How can a small protein grip a surface where oily side chains sit among polar groups and an acidic side chain? Covering the oily parts releases water, but covering a polar group costs energy unless it finds a new partner. The target here is a pyridoxamine 5'-phosphate oxidase N-terminal domain-containing protein from Sphaerotilaceae. All structures and binding effects below come from computation, not experiment.

Target sequence: MSADLHLSKSDRDLLALFVGRHVASLGTLDEAGLPALSMVPFAVLIEAVGDSAGDSTGDSAGEVALVLHVSELAAHTRQMRREPRVALLVVAGDDAADTPQALPRVSLSATAVFLDAGTVGHAQARASYLARFPQSELMTQLPDFQFVALRPTAVRHVAGFGAALSVDPADLARVLRAAA

Starting binder, a 93-residue minibinder: GEEEKKEYLDVARRVFEEVPEEEIRRVLKEWGYTDELIDVGLPVVREVLGKAEKGEEPNESYVLVVIKLALILIVSLGLNVPPDTVEAMKDLF

Computed backbone of the complex, before any changes:
Amino acid sequence: MSADLHLSKSDRDLLALFVGRHVASLGTLDEAGLPALSMVPFAVLIEAVGDSAGDSTGDSAGEVALVLHVSELAAHTRQMRREPRVALLVVAGDDAADTPQALPRVSLSATAVFLDAGTVGHAQARASYLARFPQSELMTQLPDFQFVALRPTAVRHVAGFGAALSVDPADLARVLRAAA
Amino acid sequence: GEEEKKEYLDVARRVFEEVPEEEIRRVLKEWGYTDELIDVGLPVVREVLGKAEKGEEPNESYVLVVIKLALILIVSLGLNVPPDTVEAMKDLF
């Protein structure tokens, strides 16, 4: 048990979405620049500072990402390679509220980073993904699947009716670390 | 659901029956599969397809691998599978 020193009710609701929902809607751009949607399973990754192969900042004490495991055959994989700026939506189940406007949800803008096999970041992403989806172990060994880290750049959380706010990516990281 | 799973396994069965093993291996190596992985994977394909023919329930994770390998062959070799079926199979991944 962790003493969640700085988790508000809103923070707990936000955490509950990422812990309780295992799939999200992913928004990408197709070749013509038109929006495309797909459904993706995801896990939460806490990246280690200084060990990440893709660490271009170097001054954060660990970063938070959403990990996807995507097929080379899927359109969203090619789309993210061409245009890594993506959107992601996590929504509670239909029965979580009496009206659609009150459904808990979080919208993310993120940058997609493909993780190179043999790096610490790849190994960490694989471990986090398999902790959530242990049935995928065989699939994660196939060379035509890739791990992608979605690094948040903007977060909008709606906890319920009239309870909407922007969440700094650093605050999202703090909230998600509380579950780790 | 169950009916789509049976349909996709039927497609996979026809693919693995029609494509010679040496061509299967060549295509999979082009996609980065090692000889060791292929040597493990092809018996899994035979087991899953054999269980499906007998009406037995194959391991779900193995079913997805078989469908994935069939898709690689379909796309790489331009096999004659209805485009809507190919897209539906891709949606599993």

Each round alters the reference, the best design so far, and is judged against it. Replacements are always in the binder, and the residues they contact belong to the target.

What happens with Trp31Tyr and Asp84Glu, when Trp31 lies against Leu73 and Asp144 and Asp84 has no lasting contact? The modelled interaction is essentially unchanged, so the reference stays. Tyr31 only grazes Pro143 and Asp144, Glu84 remains uninvolved, and the binder's Lys68 slips off Leu73. The large indole ring appears dispensable here.

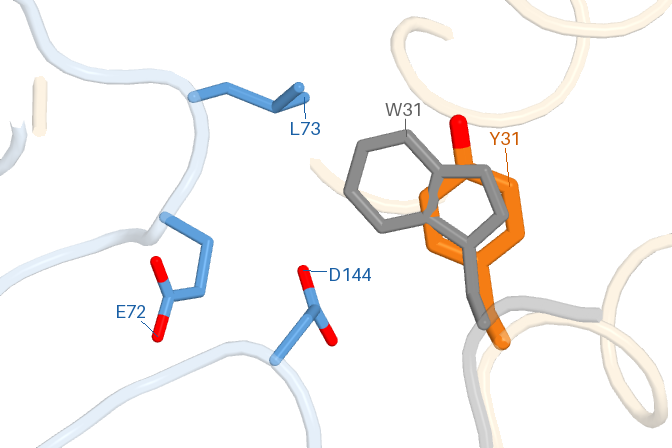
Trp31Tyr near the target's Glu72, Leu73 and Asp144, with the old side chain gray, the new one orange and target residues blue. Throughout, dashed lines are the polar contacts of just the one model drawn; the text counts only contacts that most of the models share.

Val65, in the binder's fourth helix, rests on Leu138, while the terminal Phe93 covers Ser71, Met139 and Phe145. How do Val65Ile and Phe93Val fare? Predicted binding holds about level, and neither is kept. Ile65 still meets Leu138, but Val93 merely brushes Phe145, and the binder loses Leu64's contact with Met139 and Lys68's hydrogen bond to Ser71. The contacts do not explain why these losses cost so little.

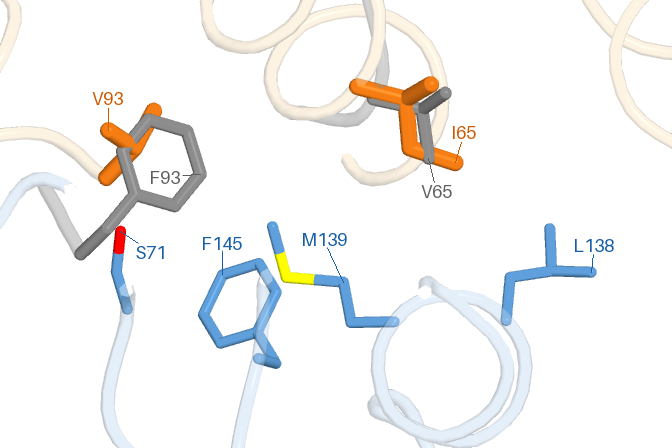
Phe93Val and Val65Ile with the target's Ser71, Leu138, Met139 and Phe145.

Ser61 hydrogen-bonds to the backbone of Gln135, so what does Ser61Ala do? It makes no real computed difference, and serine stays. Ala61 has only faint contact with Gln135 and Leu138. The bond probably earns little more than the hydroxyl would get from water.

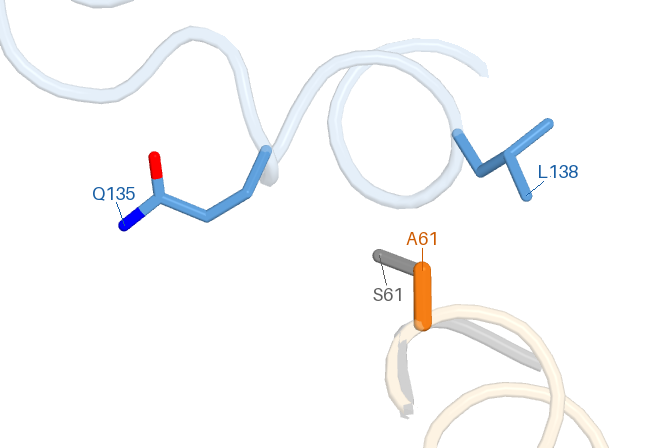
Ser61Ala beside the target's Gln135 and Leu138.

The loop residue Tyr33 lies across Leu142, Pro143 and Asp144 and hydrogen-bonds to Asp144, while Val65 touches Leu138. What follows from Tyr33Gln with Val65Leu? The modelled interaction gets much weaker, and the pair is dropped. No reliable bound arrangement emerges. Glutamine can hydrogen-bond but lacks a ring's broad face, a plausible cause, though Leu65 may contribute.

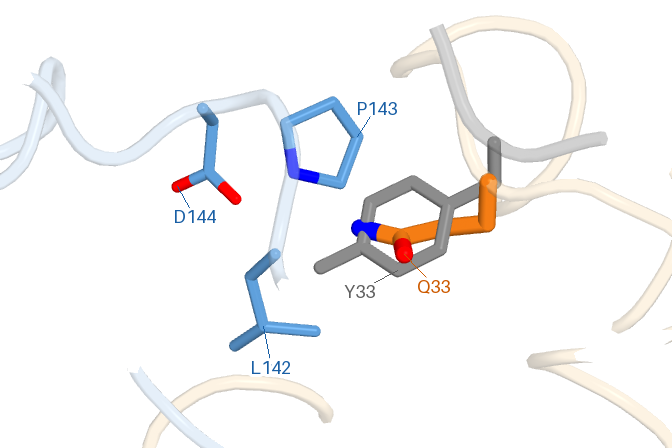
Tyr33Gln with the target's Leu142, Pro143 and Asp144.

What of Gly32Tyr with Tyr62Asn, given that Gly32 hardly reaches Pro143 and Tyr62 leans on Leu138? The pair is computed to be favorable and enters the reference. Tyr32 settles against Pro143, while Asn62 has no persistent contact. The binder also gains packing of Leu37 on Gln141, Val44 on Leu138 and Val65 on Met139. Aromatic rings suit proline, and a smaller residue 62 may let the helices sit closer, but the effects cannot be separated.

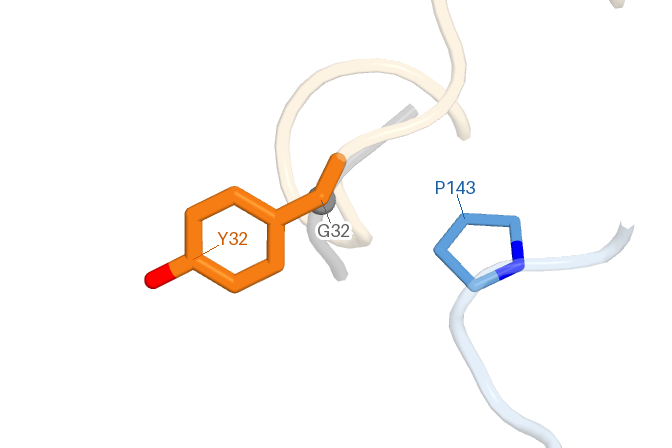
Gly32Tyr beside the target's Pro143.

How does Trp31Arg alone affect the second-helix position that lies against Leu73 and Asp144? The modelled interaction gets weaker, so tryptophan remains. Arg31 forms a salt bridge with Asp144, but the binder's Lys68 loses its own, and Tyr32 stops packing on Pro143. The two positive side chains may be competing for one carboxylate.

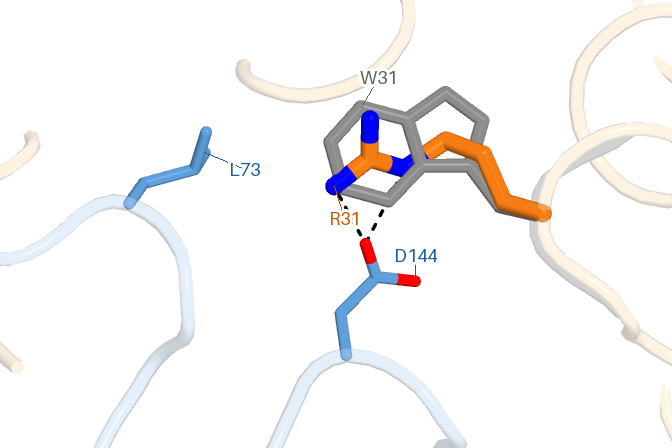
Trp31Arg with the target's Leu73 and Asp144.

Leu64 presses against Met139; what is the effect of its isomer, in Leu64Ile? The replacement is computed to be unfavorable and is discarded. Ile64 still meets Met139, and the binder's Val65 even gains Leu142, so the contacts offer no explanation. Branching next to the backbone may suit this helix less well.

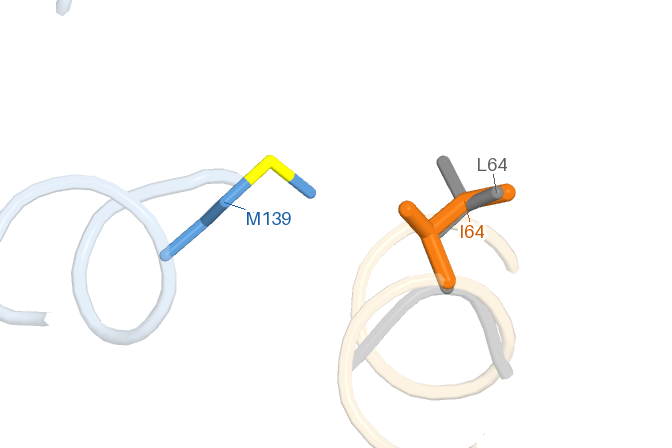
Leu64Ile beside the target's Met139.

Lys68, in the fourth helix, hydrogen-bonds to Ser71, forms a salt bridge with Asp144 and packs against Asp144 and Phe145. What does Lys68Ile bring? The modelled interaction gets much stronger, and this design becomes the reference. Ile68 keeps only the contact with Phe145, and the binder's Val65 leaves Met139. Lysine's polar bonds probably did not repay the cost of stripping water from its charge, whereas isoleucine covers the aromatic ring without that penalty.

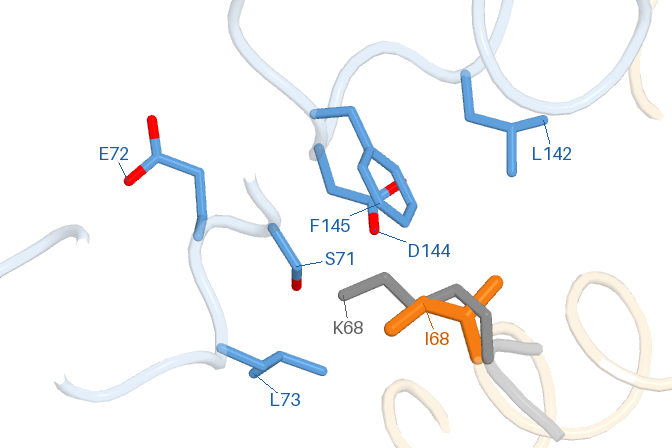
Lys68Ile among the target's Ser71, Leu73, Leu142, Asp144 and Phe145.

In the third helix, Leu37 rests on Gln141 and Leu142. What comes of Leu37Thr? Predicted binding weakens, and leucine is retained. Thr37 only skims both partners, although the binder's Val65 regains Met139. Threonine is probably too short and polar to cover this patch.

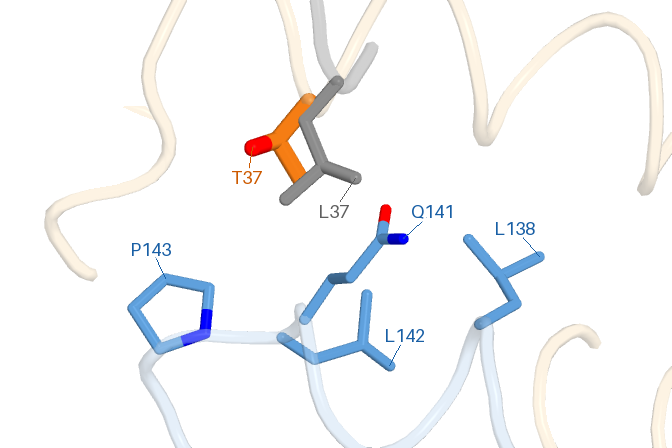
Leu37Thr near the target's Leu138, Gln141, Leu142 and Pro143.

And if Leu37Pro comes with Ile68Leu, altering the residues that touch Gln141, Leu142 and Phe145? The pair is computed to be highly unfavorable and is set aside. The binder has no convincing placement. Proline shortens the side chain and can disrupt a helix, making it the likelier cause, but Leu68 is not tested alone.

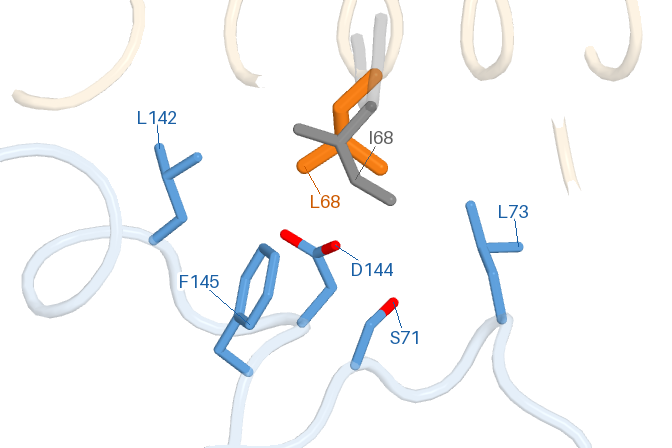
Ile68Leu among the target's Ser71, Leu73, Leu142, Asp144 and Phe145.

Lys90, in the fifth helix, just grazes Leu73, so what does the charge reversal Lys90Glu do? The modelled interaction gets weaker, leaving the reference as it is. Glu90 lightly touches Leu73 and Ala74, which explains little. Extra negative charge may be unwelcome near a site containing Asp144.

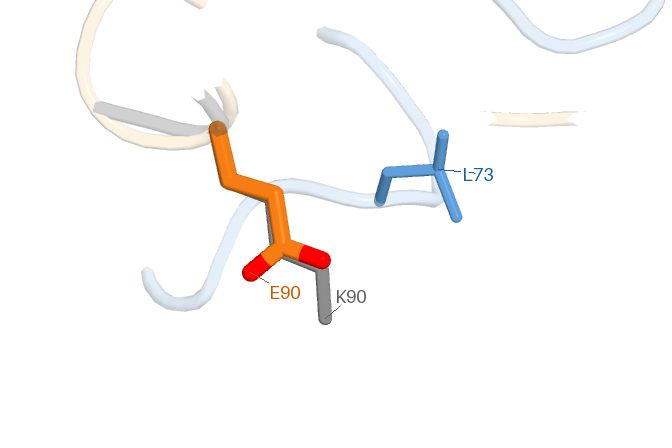
Lys90Glu near the target's Leu73.

What about Tyr33Val with Lys90Val, where Tyr33 spans Leu142 through Asp144 and Lys90 scarcely meets Leu73? Computed binding falls sharply, and both are rejected. No dependable complex is predicted. Valine offers neither tyrosine's ring nor its hydroxyl, though losing Lys90 may matter too.

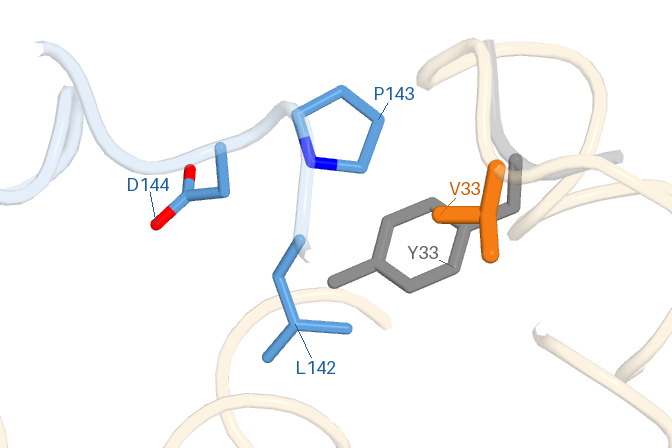
Tyr33Val with the target's Leu142, Pro143 and Asp144.

Trp31 packs against Leu73 and Asp144, and Tyr32 against Pro143. How do Trp31Tyr and Tyr32Arg perform together? They are computed to be unfavorable and are not adopted. Tyr31 makes only glancing contact with Pro143 and Asp144, while Arg32 packs on Pro143 and hydrogen-bonds to its backbone. That bond may not offset the lost aromatic surface, but neither replacement is isolated.

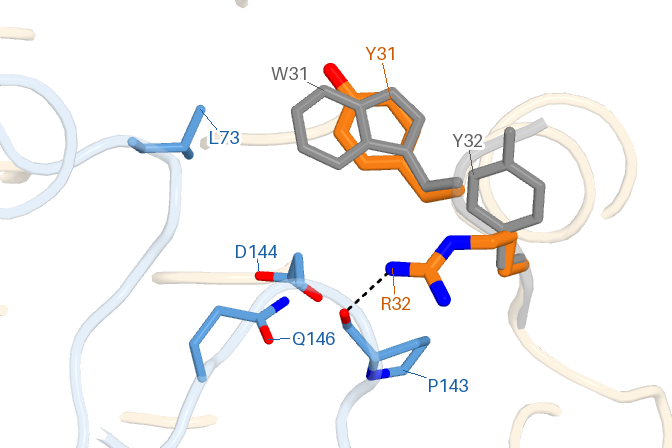
Trp31Tyr and Tyr32Arg near the target's Leu73, Pro143, Asp144 and Gln146.

Leu71 touches Leu73, and Phe93 covers Ser71, Met139 and Phe145 while its backbone hydrogen-bonds to His76. What results from Leu71Ile with Phe93Asn? The modelled interaction gets far weaker, so neither survives. Ile71 keeps Leu73, but Asn93 only brushes Met39, Ser71, Ala74, His76 and Phe145, and the binder's Tyr32 loses its packing on Pro143. Since valine was tolerated at 93 in an earlier pair, polarity may be more of a problem than size.

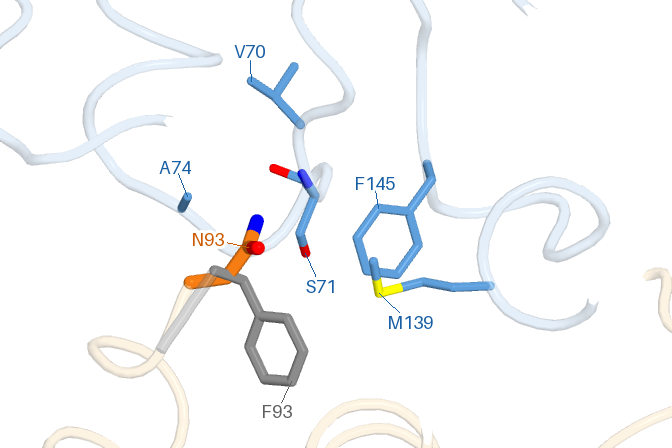
Phe93Asn among the target's Val70, Ser71, Ala74, Met139 and Phe145.

How do Leu37Glu and Phe93Arg fare in place of the side chains covering Gln141 and Leu142, and Ser71, Met139 and Phe145? The computed effect is strongly unfavorable, and the reference stands. The model finds no trustworthy way to dock the binder. Both put charge against largely nonpolar surface, so either could be responsible.

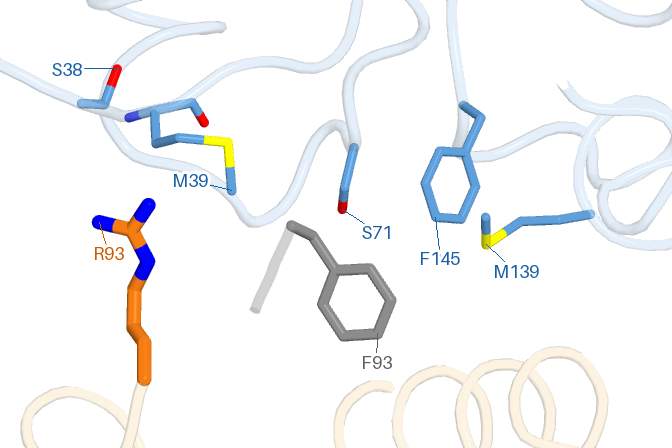
Phe93Arg, with the variant laid onto the earlier design's pose, near the target's Ser38, Met39, Ser71, Met139 and Phe145.

Between them, Tyr33 and Leu37 cover Gln141 through Asp144. What do Tyr33Val and Leu37Val do? Predicted binding is much weaker, and the pair is abandoned. The binder's position becomes uncertain, probably because two short side chains leave this stretch poorly covered.

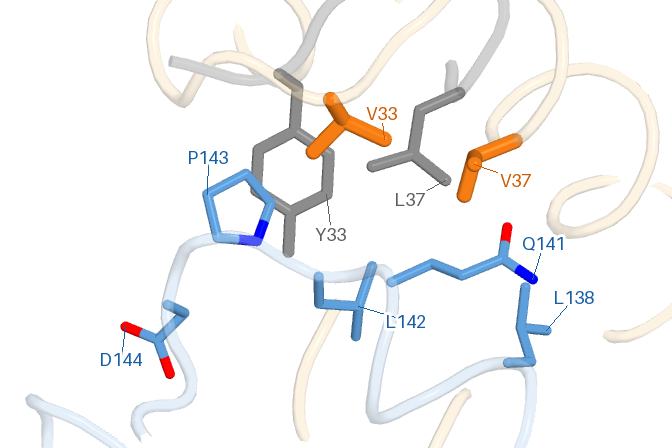
Tyr33Val and Leu37Val with the target's Leu138, Gln141, Leu142, Pro143 and Asp144.

Trp31 still lies against Leu73 and Asp144, while Gly41, in the third helix, makes no stable contact. What happens with Trp31Arg and Gly41Leu? The modelled interaction gets stronger, and both join the reference. Arg31 forms a salt bridge with Asp144, Leu41 packs on Leu138 and Leu142, and the binder's Val65 regains Met139. Leucine plausibly fills an oily gap and steadies its helix. Arginine was unfavorable earlier but no longer has Lys68 as a rival, so either or both may help.

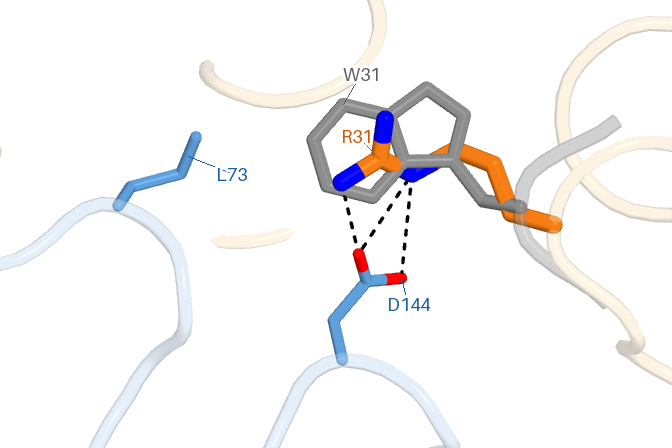
Trp31Arg with the target's Leu73 and Asp144.

Tyr32 now only grazes Pro143, and Lys54 has no regular target contact. What do Tyr32Gly and Lys54Arg change? The computed result is about even, and the reference is kept. Gly32 still brushes Pro143, and Arg54 remains uninvolved, suggesting that the ring adds little in this setting.

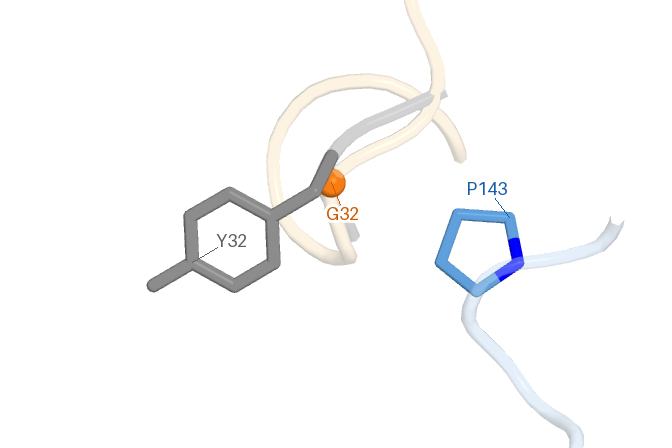
Tyr32Gly beside the target's Pro143.

The best design overall carries Trp31Arg, Gly32Tyr, Gly41Leu, Tyr62Asn and Lys68Ile. Its interface is modelled with confidence, and its predicted binding is far stronger than the starting binder's.

Final sequence: GEEEKKEYLDVARRVFEEVPEEEIRRVLKERYYTDELIDVLLPVVREVLGKAEKGEEPNESNVLVVIILALILIVSLGLNVPPDTVEAMKDLF

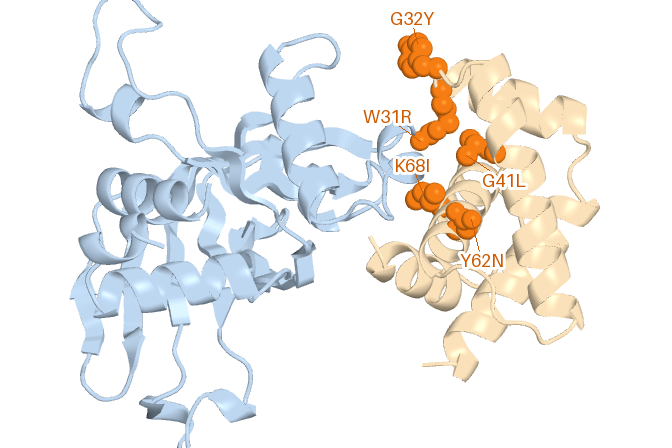
The whole final complex, with the target pale blue, the binder pale orange and side chains that differ from the start as orange spheres.

The predictions favor a mostly nonpolar binder face. The clearest preference is isoleucine over lysine at binder position 68, against the target's Phe145. Leucines at 37 and 41, with Val44, Leu64 and Val65, cover the target's Leu138, Met139, Gln141 and Leu142. The binder's Leu71 meets the target's Leu73, its Ile72 lies against Asp144, and position 93 appears to need a nonpolar side chain beside Phe145.

Along the target's Leu142 to Asp144, the predictions favor keeping the binder's Tyr33, though it is only ever replaced in pairs. Arg31 can pair with Asp144 in a design lacking Lys68, while Ser61's hydrogen bond seems optional. They disfavor short or polar residues at 37, isoleucine at 64, glutamate at 90 and charges placed against the oily patches, even where those charges can form salt bridges.